Interviewer: The target is an LXG domain-containing protein from Eubacteriales.

Target sequence: MSDIIIVDEEFKAVVEQIKTEGKETDEAVQKLIDVFTRITEEVAVEGSVAENFKLLLEELSSLKGQFTDIYSEAGTVVAEFIEAIDKVDDFLY

Starting minibinder: MSLKEMIDFVVDLLEAMVDDPPEFTVASLSSLIDVLKEQREEASSPTAKKLLSIIIAGLEILKRHIEEESS

Predicted complex (target, then binder):
């Protein structure tokens, strides 16, 4: 196998790690959404406390999926940068 | 500490508080709020700052509620 192929495998692993971190962060956000929901149902049920918590839950829900998207975009940028370097390297040889 | 690790810690604390509220939960909320405020100042991502602000606001509401109802 060429040295270029070996480098590609290592960079592919980094790209996948970045995407995995984004997905795992959004999974944690979903857990946070779930526990905030429980609080509105079991702890802060009535009054201005409950109303304020429900507003926070709406804001939190709007963030759902955003870290997956951000990290996936970052991983794509890294992959494109690596591909550009490979093209330059091929040119110099 | 990664953002995921901070979120997981908050989730664990809040789940424990909902399931079986220990006496030291108010003190844990105060310490956690202070840590999260510091992390928000250091975060560069607007999305991370917004998430931390939502978490901090929720913890402050819960802390105040518990303090007013303490006996």
């Amino acid at each position: 196998m060429s040295d270029i192929i070996i480098v590609d495998e290592e960079f592919k692993a980094v790209v996948e790690q970045i995407k995995t971190e984004g997905k795992e962060t959004d999974e944690a956000v979903q857990k946070l959404i779930d526990v905030f929901t429980r609080i509105t149902e079991e702890v802060a049920v009535e009054g201005s406390v409950a109303e304020n918590f429900k507003l926070l839950l709406e804001e939190l829900s709007s963030l759902k999926g955003q870290f997956t998207d951000i990290y996936s975009e970052a991983g794509t940028v890294v992959a494109e940068f690596i591909e550009a370097i490979d093209k330059v390297d091929d040119f110099l040889y | 500490m990664s953002l995921k690790e901070m979120i997981d810690f908050v989730v664990d604390l809040l789940e424990a508080m909902v399931d079986d509220p220990p006496e030291f939960t108010v003190a844990s909320l105060s310490s956690l709020i202070d840590v999260l405020k510091e992390q928000r100042e250091e975060a560069s991502s607007p999305t991370a700052k917004k998430l931390l602000s939502i978490i901090i606001a929720g913890l402050e509401i819960l802390k105040r509620h518990i303090e007013e109802e303490s006996s």

All structures and binding effects here are computer predictions, not measurements.

The first step mutates the binder's Leu3 to Ile, Ile7 to Val, Val18 to Ala and Ile54 to Leu. What happens?

Designer: The modelled interface deteriorates, so the starting design remains the current lead. Positions 7, 18 and 54 lose touch with target Leu32, Glu42 and Leu56, respectively. Thinner packing may outweigh new contacts elsewhere, including a salt bridge from binder Lys50 to target Glu59.

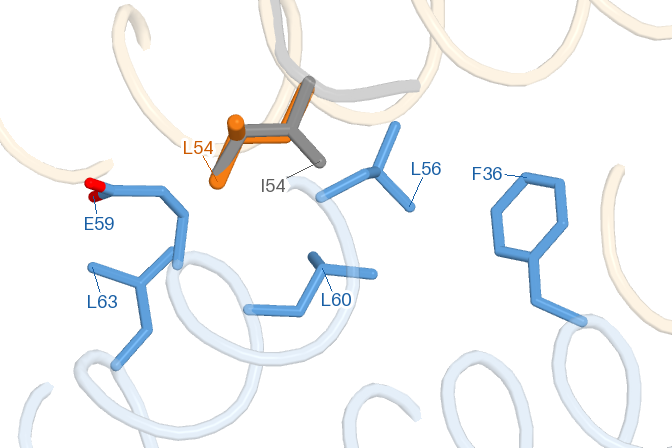
Ile54 to Leu near target Leu56, Glu59 and Leu60, with the old side chain gray, the new one orange and target residues blue. Only one of the repeated predictions is pictured each time, with dashes for its possible hydrogen bonds; the description keeps to bonds found in a majority of the models.

Interviewer: What about Ile7 to Val, Leu14 to Asn, Asp19 to Asn and Gly58 to Glu?

Designer: That is predicted to be severely damaging, and no reliable bound arrangement emerges. In the lead, Leu14 rests against target Val35, Phe36 and Ile39, while Asp19 pairs with target Arg38. Asparagine is too polar for the former role and lacks the charge for the latter, though neither mutation is isolated.

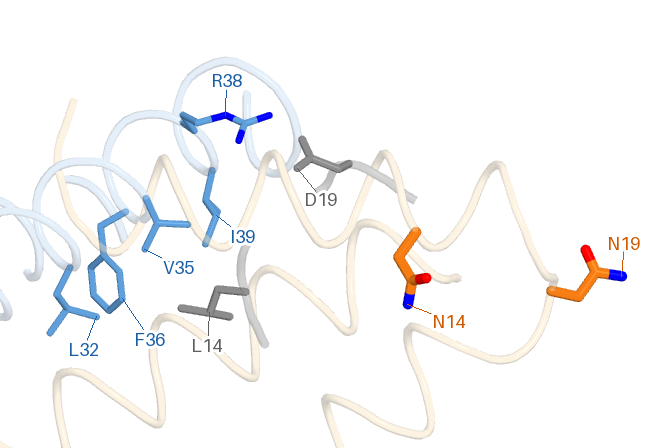
Leu14 to Asn and Asp19 to Asn, overlaid on the earlier pose, near target Val35, Phe36, Arg38 and Ile39.

Interviewer: And Lys4 to Arg, Gln39 to His, Ile61 to Leu and Ser71 to Gln?

Designer: The modelled interface improves, and this becomes the current lead. Arg4 keeps lysine's packing and adds salt bridges to target Glu21 and Glu24. Leu61 retains target Asn52 and Phe53 while also reaching hydrophobic Val49 and Leu56. Either could help, whereas binder positions 39 and 71 make no lasting contact.

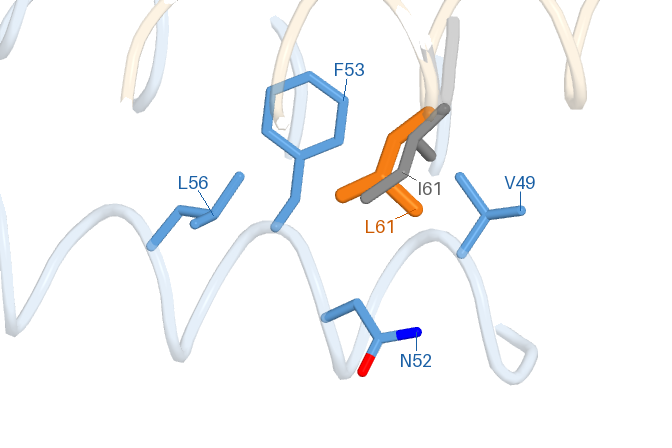
Ile61 to Leu beside target Val49, Asn52, Phe53 and Leu56.

Interviewer: How do Asp8 to Tyr, Glu15 to Ile, Gly58 to His and Leu62 to Arg fare?

Designer: They are predicted to be very damaging, leaving the binder without a convincing placement. The lead's Gly58 and Leu62 lie by target Phe53, so added bulk and charge may suit that hydrophobic area poorly.

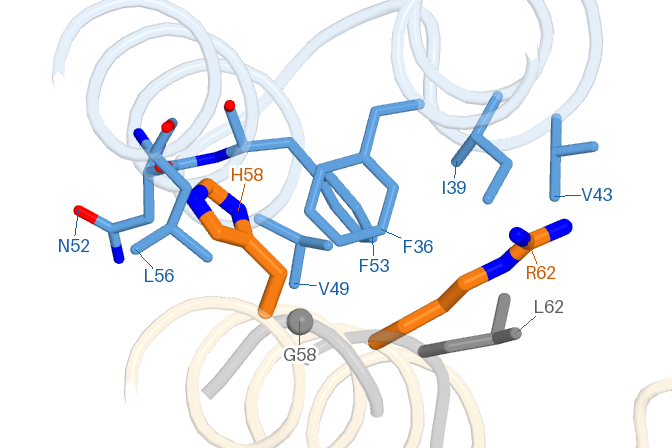
Gly58 to His and Leu62 to Arg, overlaid on the earlier pose, near target Phe36, Phe53 and Leu56.

Interviewer: What of Leu14 to Lys with Arg64 to Asn?

Designer: The modelled interface deteriorates drastically, again with no dependable pose. Binder Arg64 only grazes the target, so the likelier cause is placing lysine's charge against target Val35, Phe36 and Ile39.

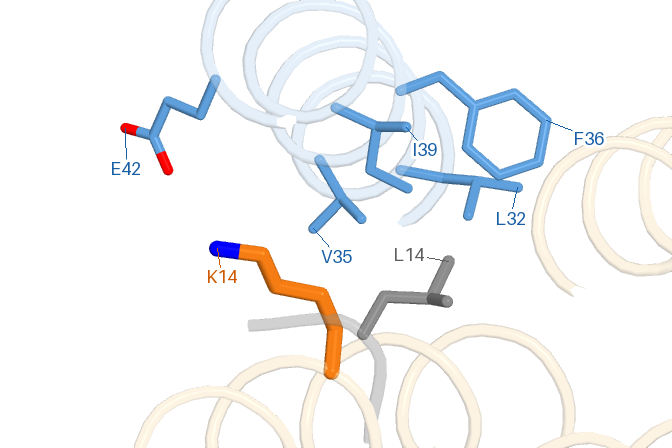
Leu14 to Lys near target Val35, Phe36 and Ile39.

Interviewer: Next come Arg4 to His, Asp19 to Trp, Ala57 to Asp and His65 to Phe.

Designer: Together they are predicted to be highly damaging. His4 trades salt bridges for hydrogen bonds, Trp19 gives up the pairing with target Arg38, and Phe65 cannot make histidine's hydrogen bond to the backbone of target Val43. Asp57 also puts charge against target Leu56. These costs may add up.

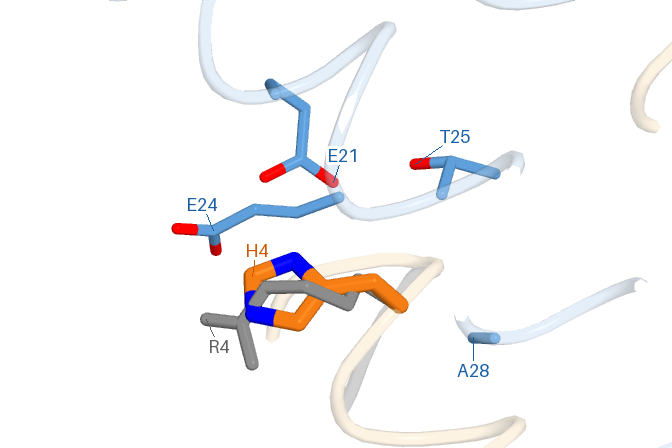
Arg4 to His beside target Glu21, Glu24 and Thr25.

Interviewer: What do Val18 to Ile and Leu51 to Ile do?

Designer: The modelled interface deteriorates. Ile18 exchanges target Glu42 and Val43 for Ile39, and Ile51 keeps target Leu63 and Phe67 but loses Val29. Branching nearer the backbone may fit position 51 less well.

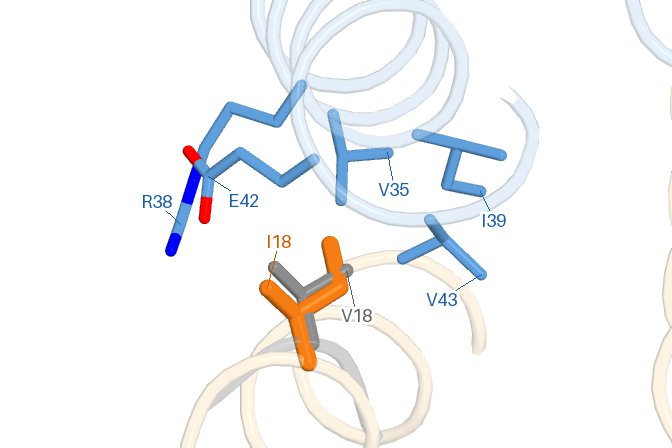
Val18 to Ile near target Arg38, Ile39, Glu42 and Val43.

Interviewer: And Ser2 to Pro with Thr47 to Glu?

Designer: Both are predicted to be tolerated, with little change, so the lead stays. Position 2 still only brushes target Glu21. Glu47 lies against target Phe67 and Ile70 as threonine does, perhaps using its nonpolar stem.

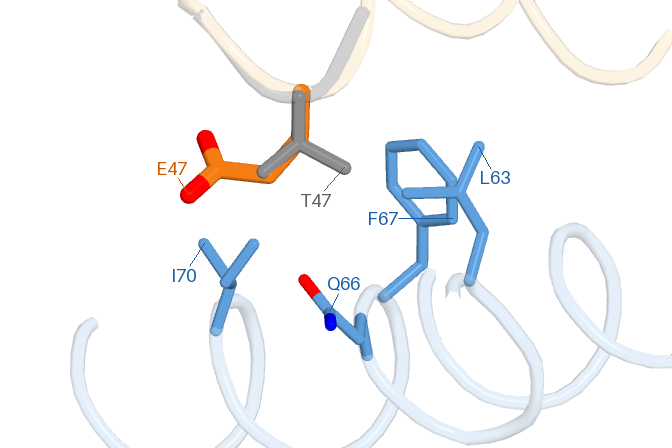
Thr47 to Glu beside target Phe67 and Ile70.

Interviewer: Suppose Leu51 goes to Ala and Leu62 to Ala?

Designer: The modelled interface deteriorates sharply. Ala51 loses target Val29 and Leu63, keeping only Phe67, and Ala62 scarcely reaches target Phe53. The short side chains probably leave hydrophobic space unfilled.

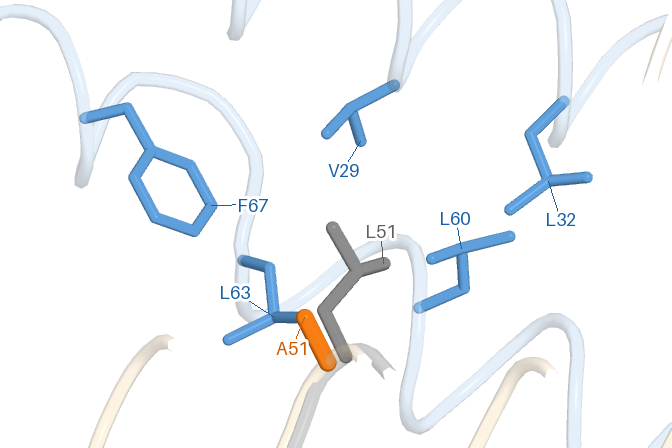
Leu51 to Ala near target Val29, Leu63 and Phe67.

Interviewer: What about Leu3 to Phe, Ile7 to Leu, Leu51 to Met and Ile55 to Leu?

Designer: This set is predicted to be strongly damaging. Those positions keep their partners, with Met51 adding target Leu60 and Leu55 adding target Phe36. However, binder Leu14, Val18 and Leu61 each lose contact, suggesting that the reshaped side chains unsettle the wider fit.

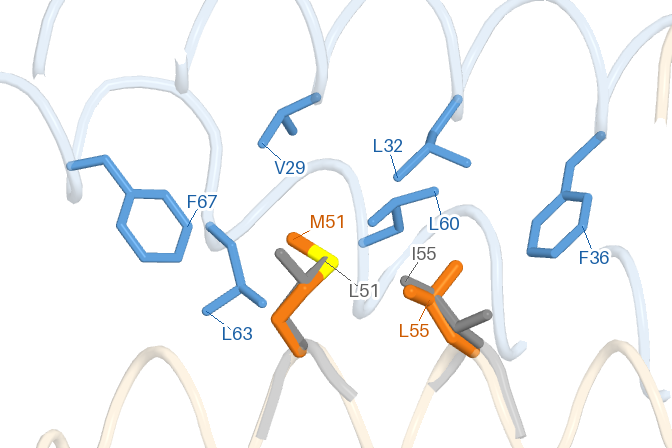
Leu51 to Met and Ile55 to Leu near target Leu32, Phe36, Leu60 and Phe67.

Interviewer: And Arg4 to Lys with Val11 to Ile?

Designer: The modelled interface deteriorates. Ile11 meets target Lys31 and Leu32 just as valine does, but Lys4 loses the salt bridges to target Glu21 and Glu24. Arginine's broad charged tip may span those acids better.

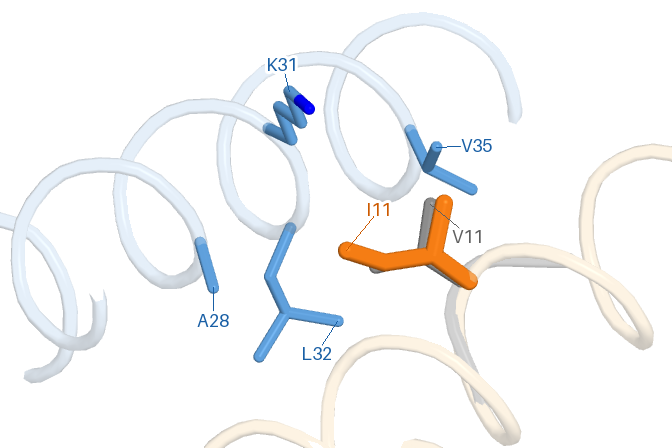
Val11 to Ile beside target Lys31 and Leu32.

Interviewer: How about Arg4 to Asn, Ala48 to Leu, Ile54 to Phe and His65 to Trp?

Designer: Their predicted effect is heavily damaging. Phe54 gains target Leu63 and Trp65 gains target Val49, while Leu48 finds no stable partner. Losing the salt bridges at position 4 and the hydrogen bond at 65 may outweigh the extra packing.

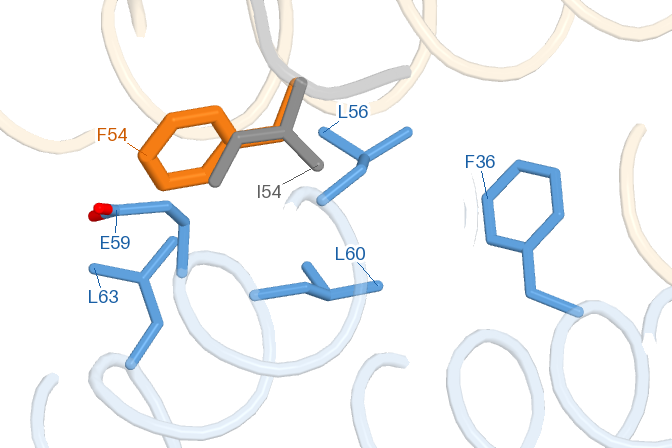
Ile54 to Phe among target Leu56, Glu59, Leu60 and Leu63.

Interviewer: What happens with Met17 to Phe and Ser45 to Met?

Designer: The pair is predicted to be advantageous and is carried forward into the current lead. Neither original residue holds a steady contact. Now Phe17 meets target Val43, and Met45 reaches from a loop to target Phe67 and Tyr71. Both plausibly help by covering more hydrophobic surface.

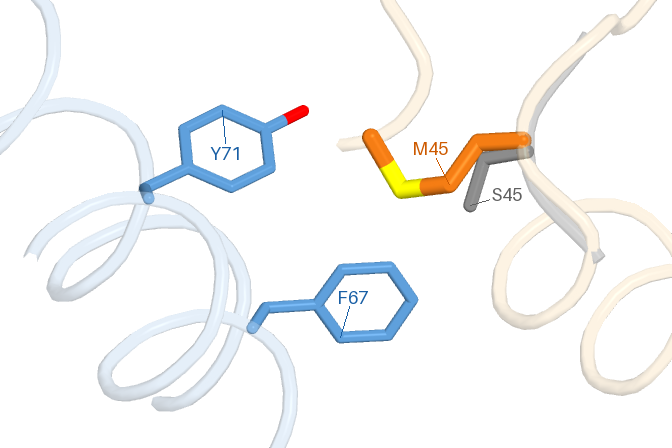
Ser45 to Met beside target Phe67 and Tyr71.

Interviewer: Then Leu3 to Tyr, Met45 to Tyr, Ala48 to Lys and Gly58 to Glu?

Designer: The modelled interface deteriorates greatly. Tyr3 keeps leucine's partners and Lys48 hydrogen-bonds to target Tyr71, but Tyr45 loses methionine's contacts. Glu58 presses a charge against target Phe36 and Leu56, which is probably costly.

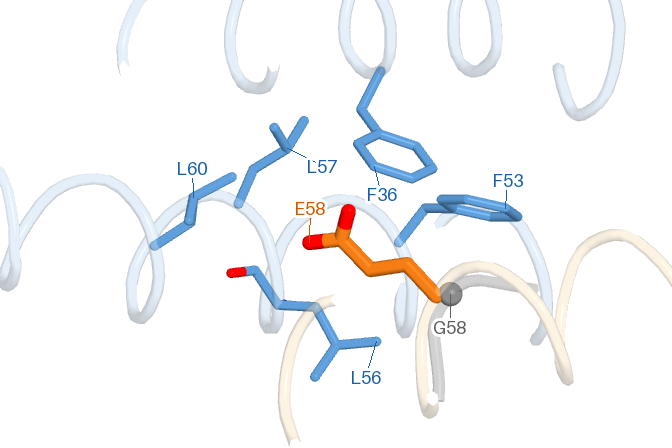
Gly58 to Glu near target Phe36, Phe53 and Leu56.

Interviewer: And Glu15 to Ser with Val18 to Ile?

Designer: They are predicted to be tolerated, leaving the lead in place. Ser15 largely withdraws from target Val35, and Ile18 shifts partners as before. This hints that Leu51 to Ile explains the earlier decline, although the lead has since changed.

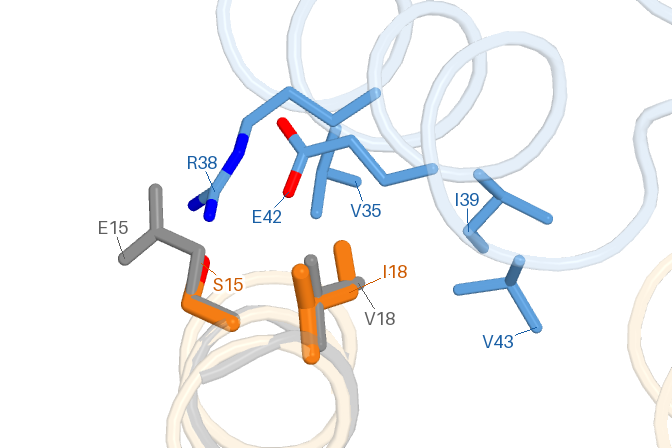
Val18 to Ile and Glu15 to Ser near target Val35, Arg38 and Ile39.

Interviewer: What about Val18 to Ala with Leu62 to Ile?

Designer: The modelled interface holds about level, and neither mutation is kept. Ala18 retains only target Arg38, and binder His65 loses its hydrogen bond. Ile62 settles against target Phe53 and binder Phe17 gains target Ile39, which may compensate.

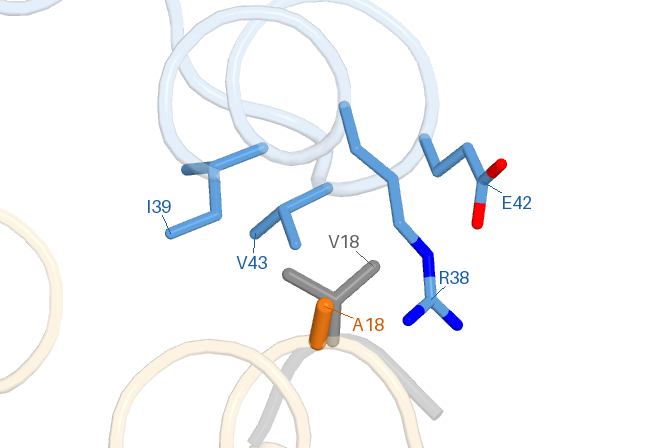
Val18 to Ala near target Arg38, Glu42 and Val43.

Interviewer: Which design is best overall?

Designer: The current lead, whose predicted interface is confident and far better than the starting one. It carries Lys4 to Arg, Met17 to Phe, Gln39 to His, Ser45 to Met, Ile61 to Leu and Ser71 to Gln.

Final sequence: MSLREMIDFVVDLLEAFVDDPPEFTVASLSSLIDVLKEHREEASMPTAKKLLSIIIAGLELLKRHIEEESQ

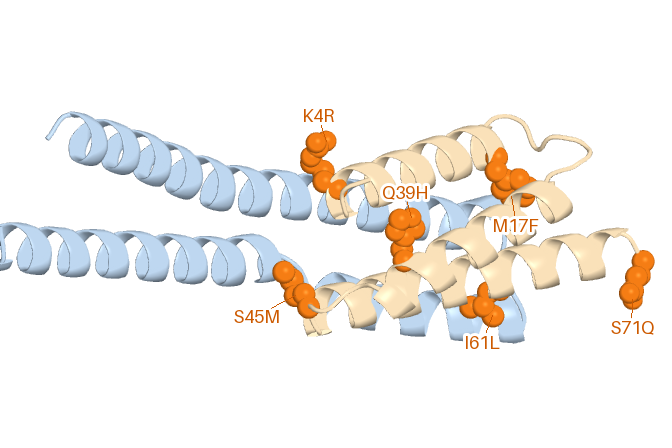
The final complex, with the target pale blue, the binder pale orange and side chains that differ from the start as orange spheres.

Interviewer: So what does this target want from a binder?

Designer: The predictions favor closely fitted hydrophobic side chains on the binder's first and third helices. Leu3, Ile7, Val11, Leu14, Leu51, Ile54, Ile55 and Leu61 cover the target's nonpolar face, including Leu32, Phe36, Phe53, Leu56 and Phe67. Binder Phe17 and Met45 extend that coverage.

Around it, they favor Arg4 for target Glu21 and Glu24, Asp19 for target Arg38, and His65 near target Val43, although its hydrogen bond can be lost without evident cost. Binder positions 2, 15, 18 and 47 allow some variation.

They disfavor polar residues at binder position 14, bulk or charge at 58, shrinking 51 and 62 together, and reshaping several core contacts at once. Because the mutations come in groups, these individual preferences remain inferences.